The antibody covers a mostly helical surface of a Clostridium branched-chain amino acid ABC transporter substrate-binding protein. One helix presents acidic, polar and hydrophobic side chains, while another offers leucines and isoleucines beside basic residues.

Target sequence: MAVSDKDKIDSIGTDSGFGNIILTIDDDLSWRNEYDHLNILQDKINSYLEFIDNGELYKNYPDAEGKRIEILINFKNGITPKCQAYLNRVRNKLIILGINVVYNIED

Starting antibody Fv: VH: EVQLVQSGAEVKKPGSSVKVSCKASGYRAFKGIIHWVRQAPGQGLEWIGEIVPLYGTTKYNQKFKDRATLTVDKSTSTAYMELSSLRSEDTAVYYCARQRFYLFIRVFGVWGQGTLVTVSS VL: DIQMTQSPSSVSASVGDRVTITCKASQSIGTNLAWYQQKPGKSPKLLIYKNGNRASGVPSRFSDSGSGTDFTLTISSLQPEDFATYFCQQFYSDPLTFGGGTKVEIK

Predicted complex (target, then binder):
Amino acid sequence: MAVSDKDKIDSIGTDSGFGNIILTIDDDLSWRNEYDHLNILQDKINSYLEFIDNGELYKNYPDAEGKRIEILINFKNGITPKCQAYLNRVRNKLIILGINVVYNIED
Amino acid sequence: EVQLVQSGAEVKKPGSSVKVSCKASGYRAFKGIIHWVRQAPGQGLEWIGEIVPLYGTTKYNQKFKDRATLTVDKSTSTAYMELSSLRSEDTAVYYCARQRFYLFIRVFGVWGQGTLVTVSS
Amino acid sequence: DIQMTQSPSSVSASVGDRVTITCKASQSIGTNLAWYQQKPGKSPKLLIYKNGNRASGVPSRFSDSGSGTDFTLTISSLQPEDFATYFCQQFYSDPLTFGGGTKVEIK
Repeated sequence: MAVSDKDKIDSIGTDSGFGNIILTIDDDLSWRNEYDHLNILQDKINSYLEFIDNGELYKNYPDAEGKRIEILINFKNGITPKCQAYLNRVRNKLIILGINVVYNIED
Repeated sequence: EVQLVQSGAEVKKPGSSVKVSCKASGYRAFKGIIHWVRQAPGQGLEWIGEIVPLYGTTKYNQKFKDRATLTVDKSTSTAYMELSSLRSEDTAVYYCARQRFYLFIRVFGVWGQGTLVTVSS
Repeated sequence: DIQMTQSPSSVSASVGDRVTITCKASQSIGTNLAWYQQKPGKSPKLLIYKNGNRASGVPSRFSDSGSGTDFTLTISSLQPEDFATYFCQQFYSDPLTFGGGTKVEIK
């Protein structure tokens, strides 16, 4: 299941033009348990980072070599102020690795 | 697979400098953070500092800040560690290591083979 | 700086033995600890970190535990390839610091 399934990459694609490689997380969890939700999201992001770091991305998608990498998080149930603050820290950490993090809120 | 290959052993006199190289190969091998760690004979490991090759930004263990210089050459995917004003206690194996891509977890997944630097008169 | 103190400095053991190595931090580091194995003439190899996160290819006979200041690496049934020196490393704060090592030798 989407963000709760840390062993899966929910989707991979490119934008058009001179695009980035976009690794998408589908976050379908409610914010009823914010602490657990953020931990699940962190585990999911770390498994995406492992997919990049161990070379599996490039093995499966050779055209990714030399392109910028973006992790896109699609939130179905909005985000909280804590989630926004968390994602700002994540973005600052991952930009050092050449990985951008962005999110979209559905609806 | 990421690999780090270091330059060969060096023998230096006290007061001189040494520059150790670390060439990275593999997918995104030179993206991320490269660390330098040393190990004196029969002793533990000591962190010297880190460099982010993408931006050239560095962070040093305060112990080495005045003597260590970390640099990169992006065109050859090579990191360098220079240690100046060498003393006998700087005799050690010097390692480069690559930090794994994990949020808020600073562990070293790939290590170079090490470079023995011997400082003696 | 956070001091990491390992004990024992060495242990003699036979194949099949349970081996326990401890690491103490001079202040609380939460669970921000990693263990490395180093064989003679070789570079260190990441084993396990942050309670139960094994690096790829590390056998399940290696386990870790601990929180705060007291940490343990356990080898449940020592194998011939496990004779090595083991180091802990904290990653709670800079500078990153390592324990002095524990040498596991053939009895």

HC and LC denote the antibody's heavy and light chains, each numbered sequentially; residues without a chain label belong to the target. All structures and binding outcomes here come from computation, not experiment.

## Trial 1

Problem: What does HC L54Q/R100G do to the starting design?

Solution: It ranks worse. Glycine removes the CDR-H3 salt bridge to target E50, and HC Y102 also loses its hydrogen bond there. In CDR-H2, glutamine only grazes the target, as leucine does. The lost polar contacts may matter, but neither mutation is tested alone.

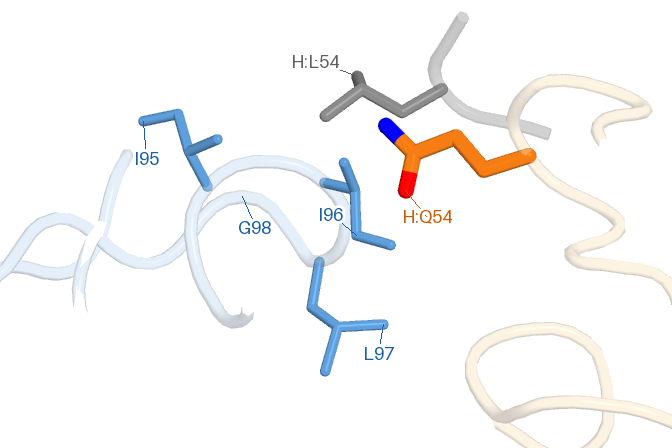
HC L54Q near target I96 and L97, with the old side chain gray, the new one orange and target residues blue. Only one of the repeated predictions is pictured each time, with dashes for its possible hydrogen bonds; the text follows the consensus of the predictions, so the two can differ.

## Trial 2

Problem: How does HC L103F, in CDR-H3, fare?

Solution: The calculation strongly disfavors it. Leucine nestles against target I45, V90 and L94. Phenylalanine keeps the backbone hydrogen bond to N46 but trades I45 and L94 for Y86, R89 and K93, suggesting that its ring fits the hydrophobic recess poorly.

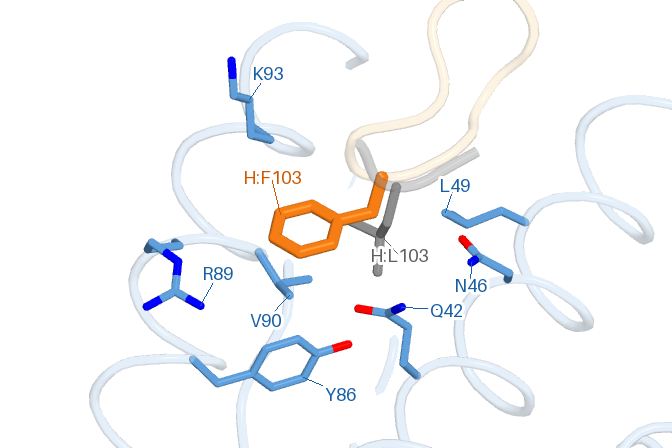
HC L103F among target N46, Y86, R89, V90 and K93.

## Trial 3

Problem: What follows from HC R28Y/R98H?

Solution: The pair is predicted to be harmless, without improving on the parent sequence. In CDR-H1, tyrosine exchanges arginine's hydrogen bonds to target Y58 and L97 for bonds to D53. Histidine loses the D53 salt bridge, but HC R100 forms one, possibly compensating.

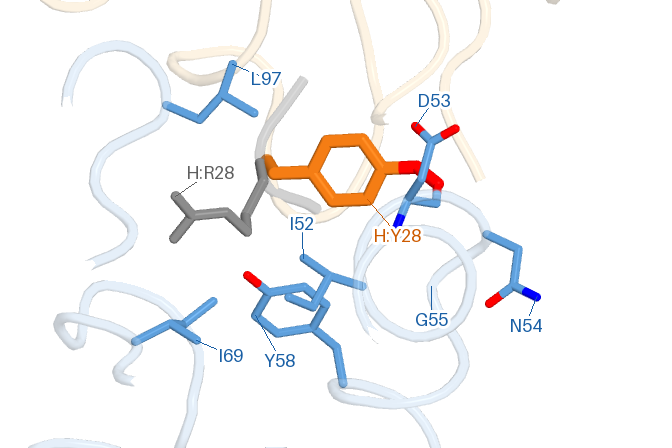
HC R28Y near target I52, D53, Y58 and L97.

## Trial 4

Problem: Where does HC R98W/F101M rank?

Solution: It ranks far worse. The original CDR-H3 residues supply a salt bridge to target D53 and packing against L49, I52 and L97. The variant cannot be placed reliably, so its contacts and the cause of the decline remain uncertain.

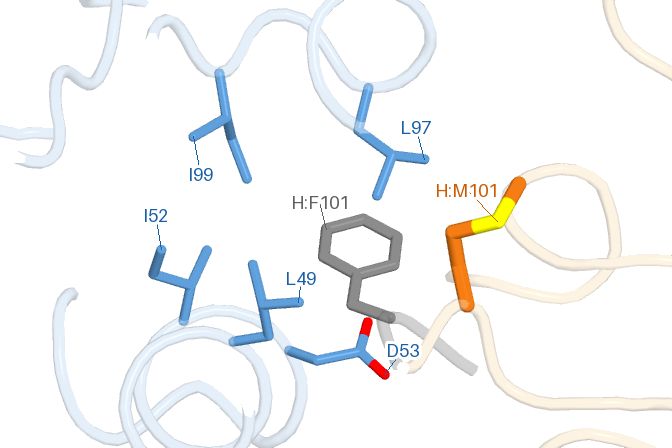
HC F101M with target L49, I52, D53 and L97.

## Trial 5

Problem: What is the effect of HC R28G/Y102L?

Solution: It is favored by the calculation and becomes the parent sequence. Glycine gives up arginine's contacts with target Y58, I69 and L97 for a backbone hydrogen bond to E65. Leucine retains tyrosine's packing on N46 but not its E50 contacts, while HC R100 gains a salt bridge to D53. Either mutation could be responsible.

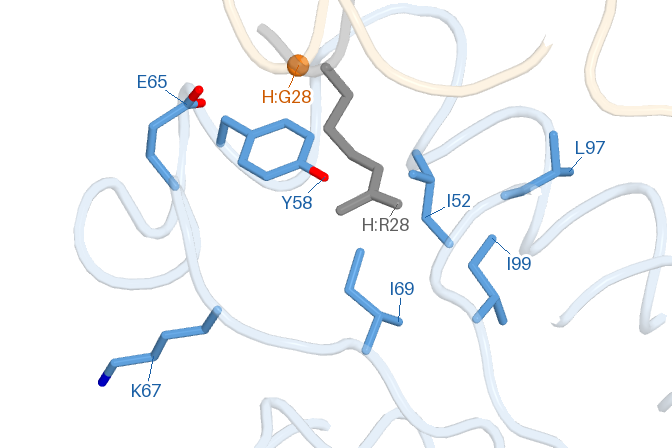
HC R28G near target Y58, E65, I69 and L97.

## Trial 6

Problem: How does HC G28S/R100V compare?

Solution: It ranks about the same and is not kept. Serine replaces the bond to target E65 with one to the I52 backbone and rests against Y58. This may offset valine's loss of the salt bridges to E50 and D53.

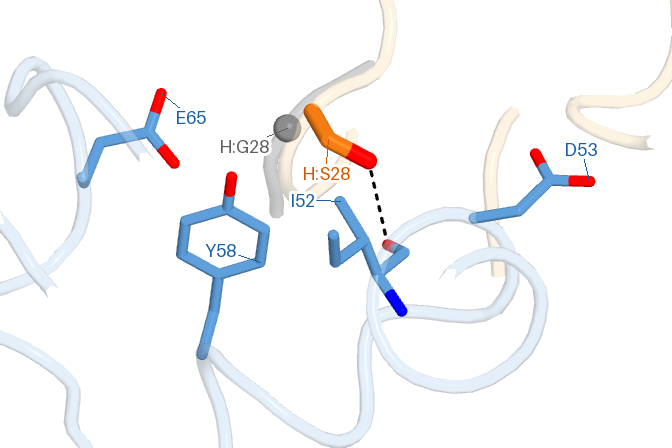
HC G28S beside target I52, Y58 and E65.

## Trial 7

Problem: What happens with HC F30N, in CDR-H1?

Solution: It is predicted to be helpful and is carried forward. Neither side chain touches the target consistently, but neighbors gain packing: HC Y27 on target E65, HC K31 on I69 and HC I33 on L97. The benefit may come indirectly, through loop shape.

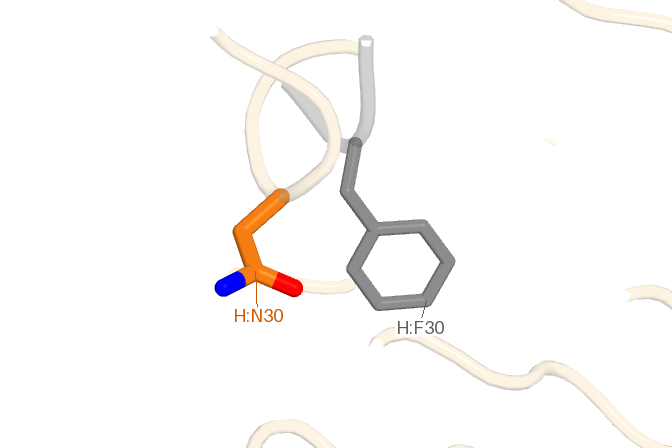
HC F30N, with no target residue close enough to draw.

## Trial 8

Problem: What does the calculation make of HC K31P/L54F?

Solution: It disfavors the pair. Proline loses lysine's packing against target I69 and L97, while phenylalanine turns a glancing contact into packing on R68 and G98. Contacts with E65, N46 and R89 also disappear, so the losses may outweigh the gains.

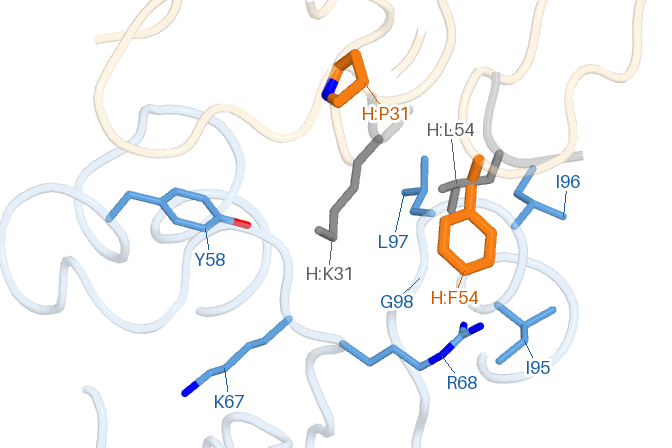
HC K31P/L54F near target R68, L97 and G98.

## Trial 9

Problem: How does HC L103Y rank?

Solution: It ranks far worse than the parent sequence. Like phenylalanine, tyrosine keeps the backbone bond to target N46 but leaves I45 and L94 for Y86 and K93. Both results suggest that a branched aliphatic side chain fits here better than a ring.

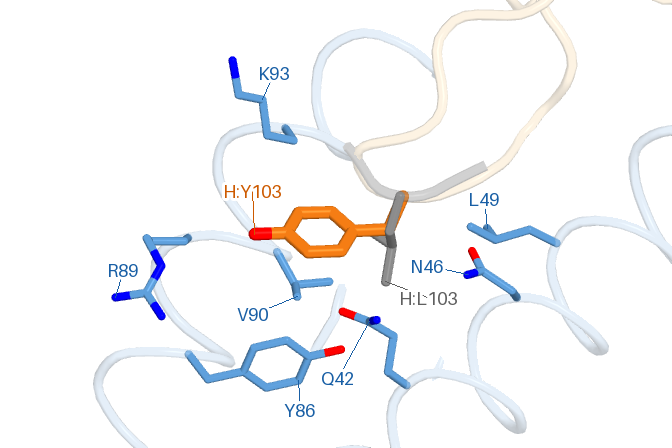
HC L103Y among target N46, Y86, V90 and K93.

## Trial 10

Problem: What comes of HC Y55M, in CDR-H2?

Solution: The mutation is predicted to be harmless but is not adopted. Methionine preserves packing against target I96 while losing tyrosine's hydrogen bond to the I95 backbone, so that bond appears dispensable.

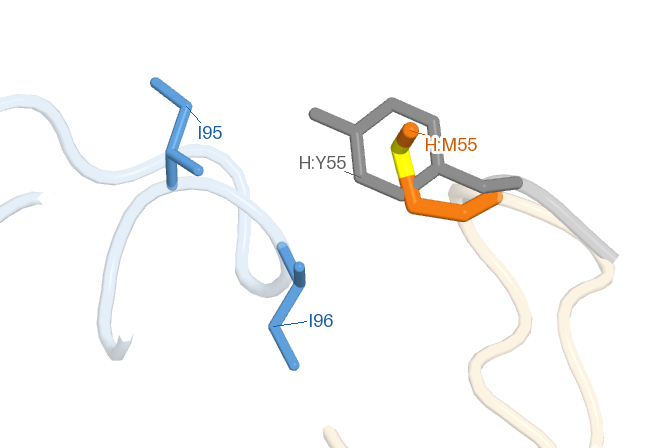
HC Y55M beside target I95 and I96.

## Trial 11

Problem: How does HC F101Y/L103D perform?

Solution: It is strongly disfavored by the calculation. Tyrosine reproduces phenylalanine's contacts, whereas aspartate abandons target I45, V90 and L94 and hydrogen-bonds to Y86. Placing a charge at a hydrophobic site is the likelier cause.

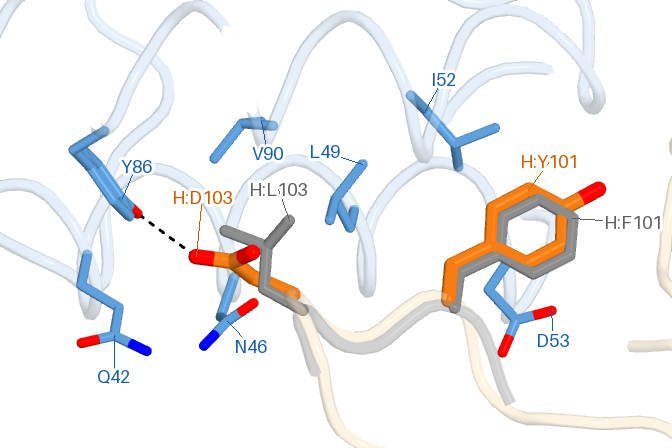
HC F101Y/L103D near target N46, L49, D53, Y86 and V90.

## Trial 12

Problem: What does HC V52R, in CDR-H2, change?

Solution: It is predicted to be harmful. Valine sits against target I96, which arginine only brushes. HC I33 and HC Y55 also lose their packing there, suggesting that the long side chain disrupts the surrounding cluster.

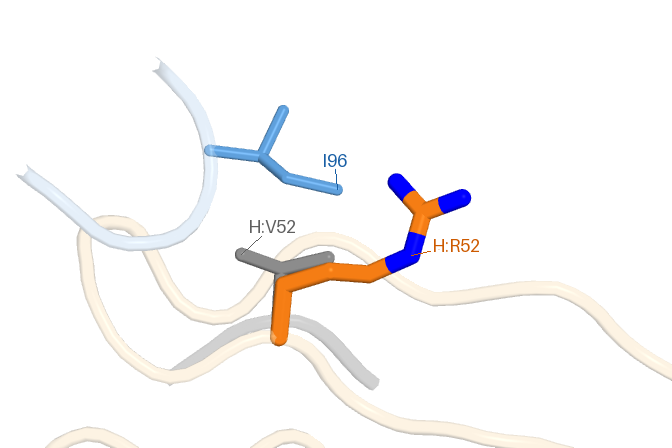
HC V52R next to target I96.

## Trial 13

Problem: Where does HC P53L/R100K land?

Solution: It ranks better and becomes the parent sequence. HC position 53 has no stable target contact either way, and lysine only skims E50 and D53, as arginine does in this background. HC L54 gains packing on L97 and HC F104 on Q42, but other packing is lost. The contacts do not clearly explain the gain.

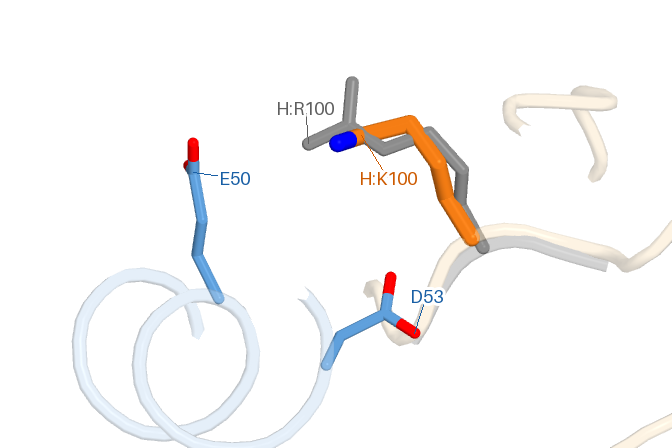
HC R100K near target E50 and D53.

## Trial 14

Problem: What does HC F101Y do alone?

Solution: The ranking is essentially unchanged, and the parent sequence stays. Both rings lie against target L49, I52, D53, L97 and I99, so the hydroxyl seems tolerated. This points to HC L103D as the liability in trial 11.

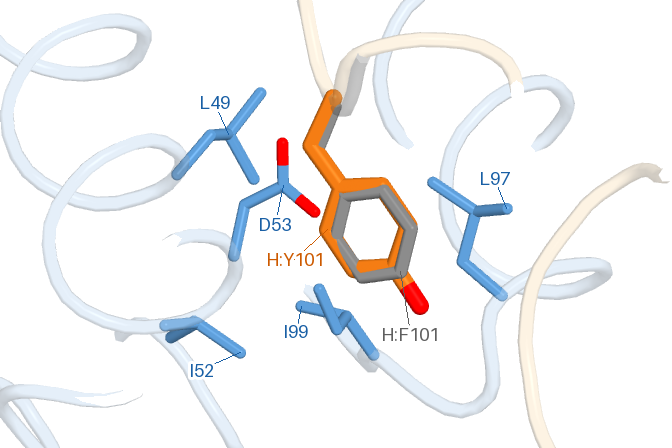
HC F101Y among target L49, I52, D53, L97 and I99.

## Trial 15

Problem: How does HC Y27W, in CDR-H1, compare?

Solution: It ranks level with the parent sequence and is not retained. Tryptophan covers target Y58 and E65 just as tyrosine does, its larger ring finding no additional partner.

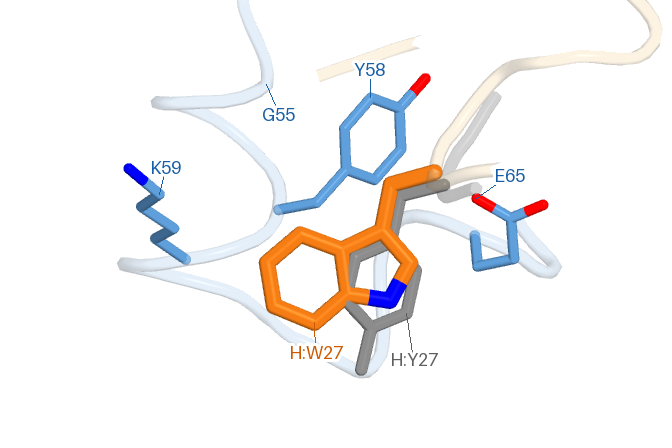
HC Y27W beside target Y58 and E65.

## Trial 16

Problem: What results from HC V52D/L102T?

Solution: The pair is predicted to be harmless, leaving the parent sequence in place. Aspartate keeps valine's contact with target I96, hinting that size matters more than polarity here. Threonine loosens leucine's contact with N46, while HC F104 regains V90.

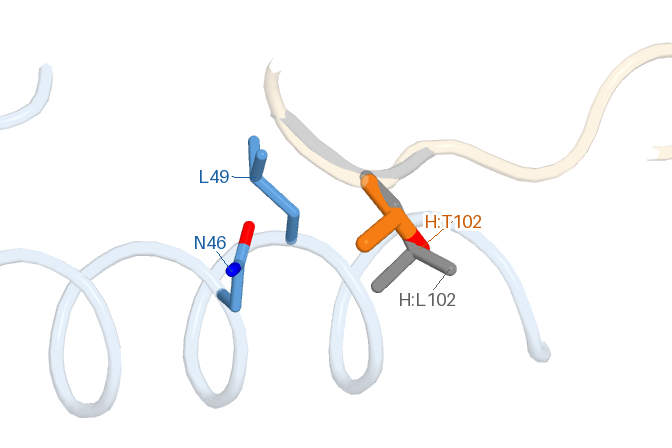
HC L102T near target N46 and L49.

## Trial 17

Problem: How does HC L54V/F104Y fare?

Solution: It ranks far worse. The shorter valine loses packing on target L97, as does HC K31. In CDR-H3, tyrosine keeps Q42 and K93 but loses R89. Reduced packing at either site could explain the drop.

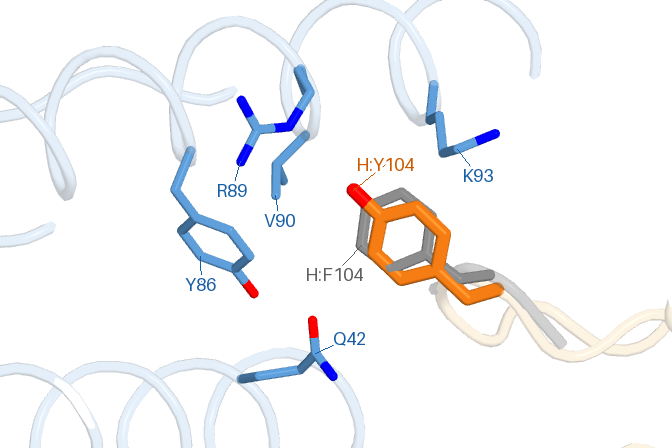
HC F104Y near target Q42, R89 and K93.

## What the target wants

The best design comes from trial 13, carries HC R28G/F30N/P53L/R100K/Y102L with an unchanged LC, and ranks far better than the start. Its interface is predicted with confidence.

Final sequence: VH: EVQLVQSGAEVKKPGSSVKVSCKASGYGANKGIIHWVRQAPGQGLEWIGEIVLLYGTTKYNQKFKDRATLTVDKSTSTAYMELSSLRSEDTAVYYCARQKFLLFIRVFGVWGQGTLVTVSS VL: DIQMTQSPSSVSASVGDRVTITCKASQSIGTNLAWYQQKPGKSPKLLIYKNGNRASGVPSRFSDSGSGTDFTLTISSLQPEDFATYFCQQFYSDPLTFGGGTKVEIK

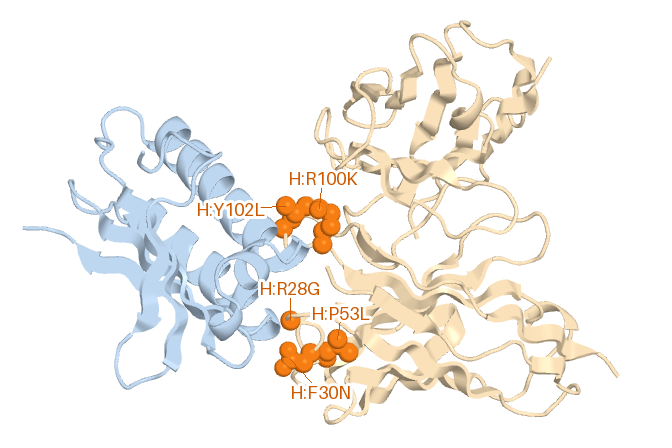
The final complex, with the target pale blue, the binder pale orange and side chains that differ from the start as orange spheres.

The predictions favor a hydrophobic CDR-H3 core: phenylalanine or tyrosine at HC 101 against target L49, I52 and L97, and leucine at HC 103 against I45, V90 and L94. Backbone hydrogen bonds to D53 and N46 accompany this packing. The best design also retains HC F104 and the salt bridge from HC R98 to D53, although neither is tested alone.

Around that core, the calculation prefers a compact residue at HC 52 beside target I96, and accepts tyrosine or methionine at HC 55 and tyrosine or tryptophan at HC 27. It favors asparagine over phenylalanine at HC 30; the other retained mutations are supported only as pairs. The predictions argue against aromatic rings or aspartate at HC 103, arginine at HC 52, and the HC pairs R98W/F101M, L54V/F104Y, L54Q/R100G and K31P/L54F.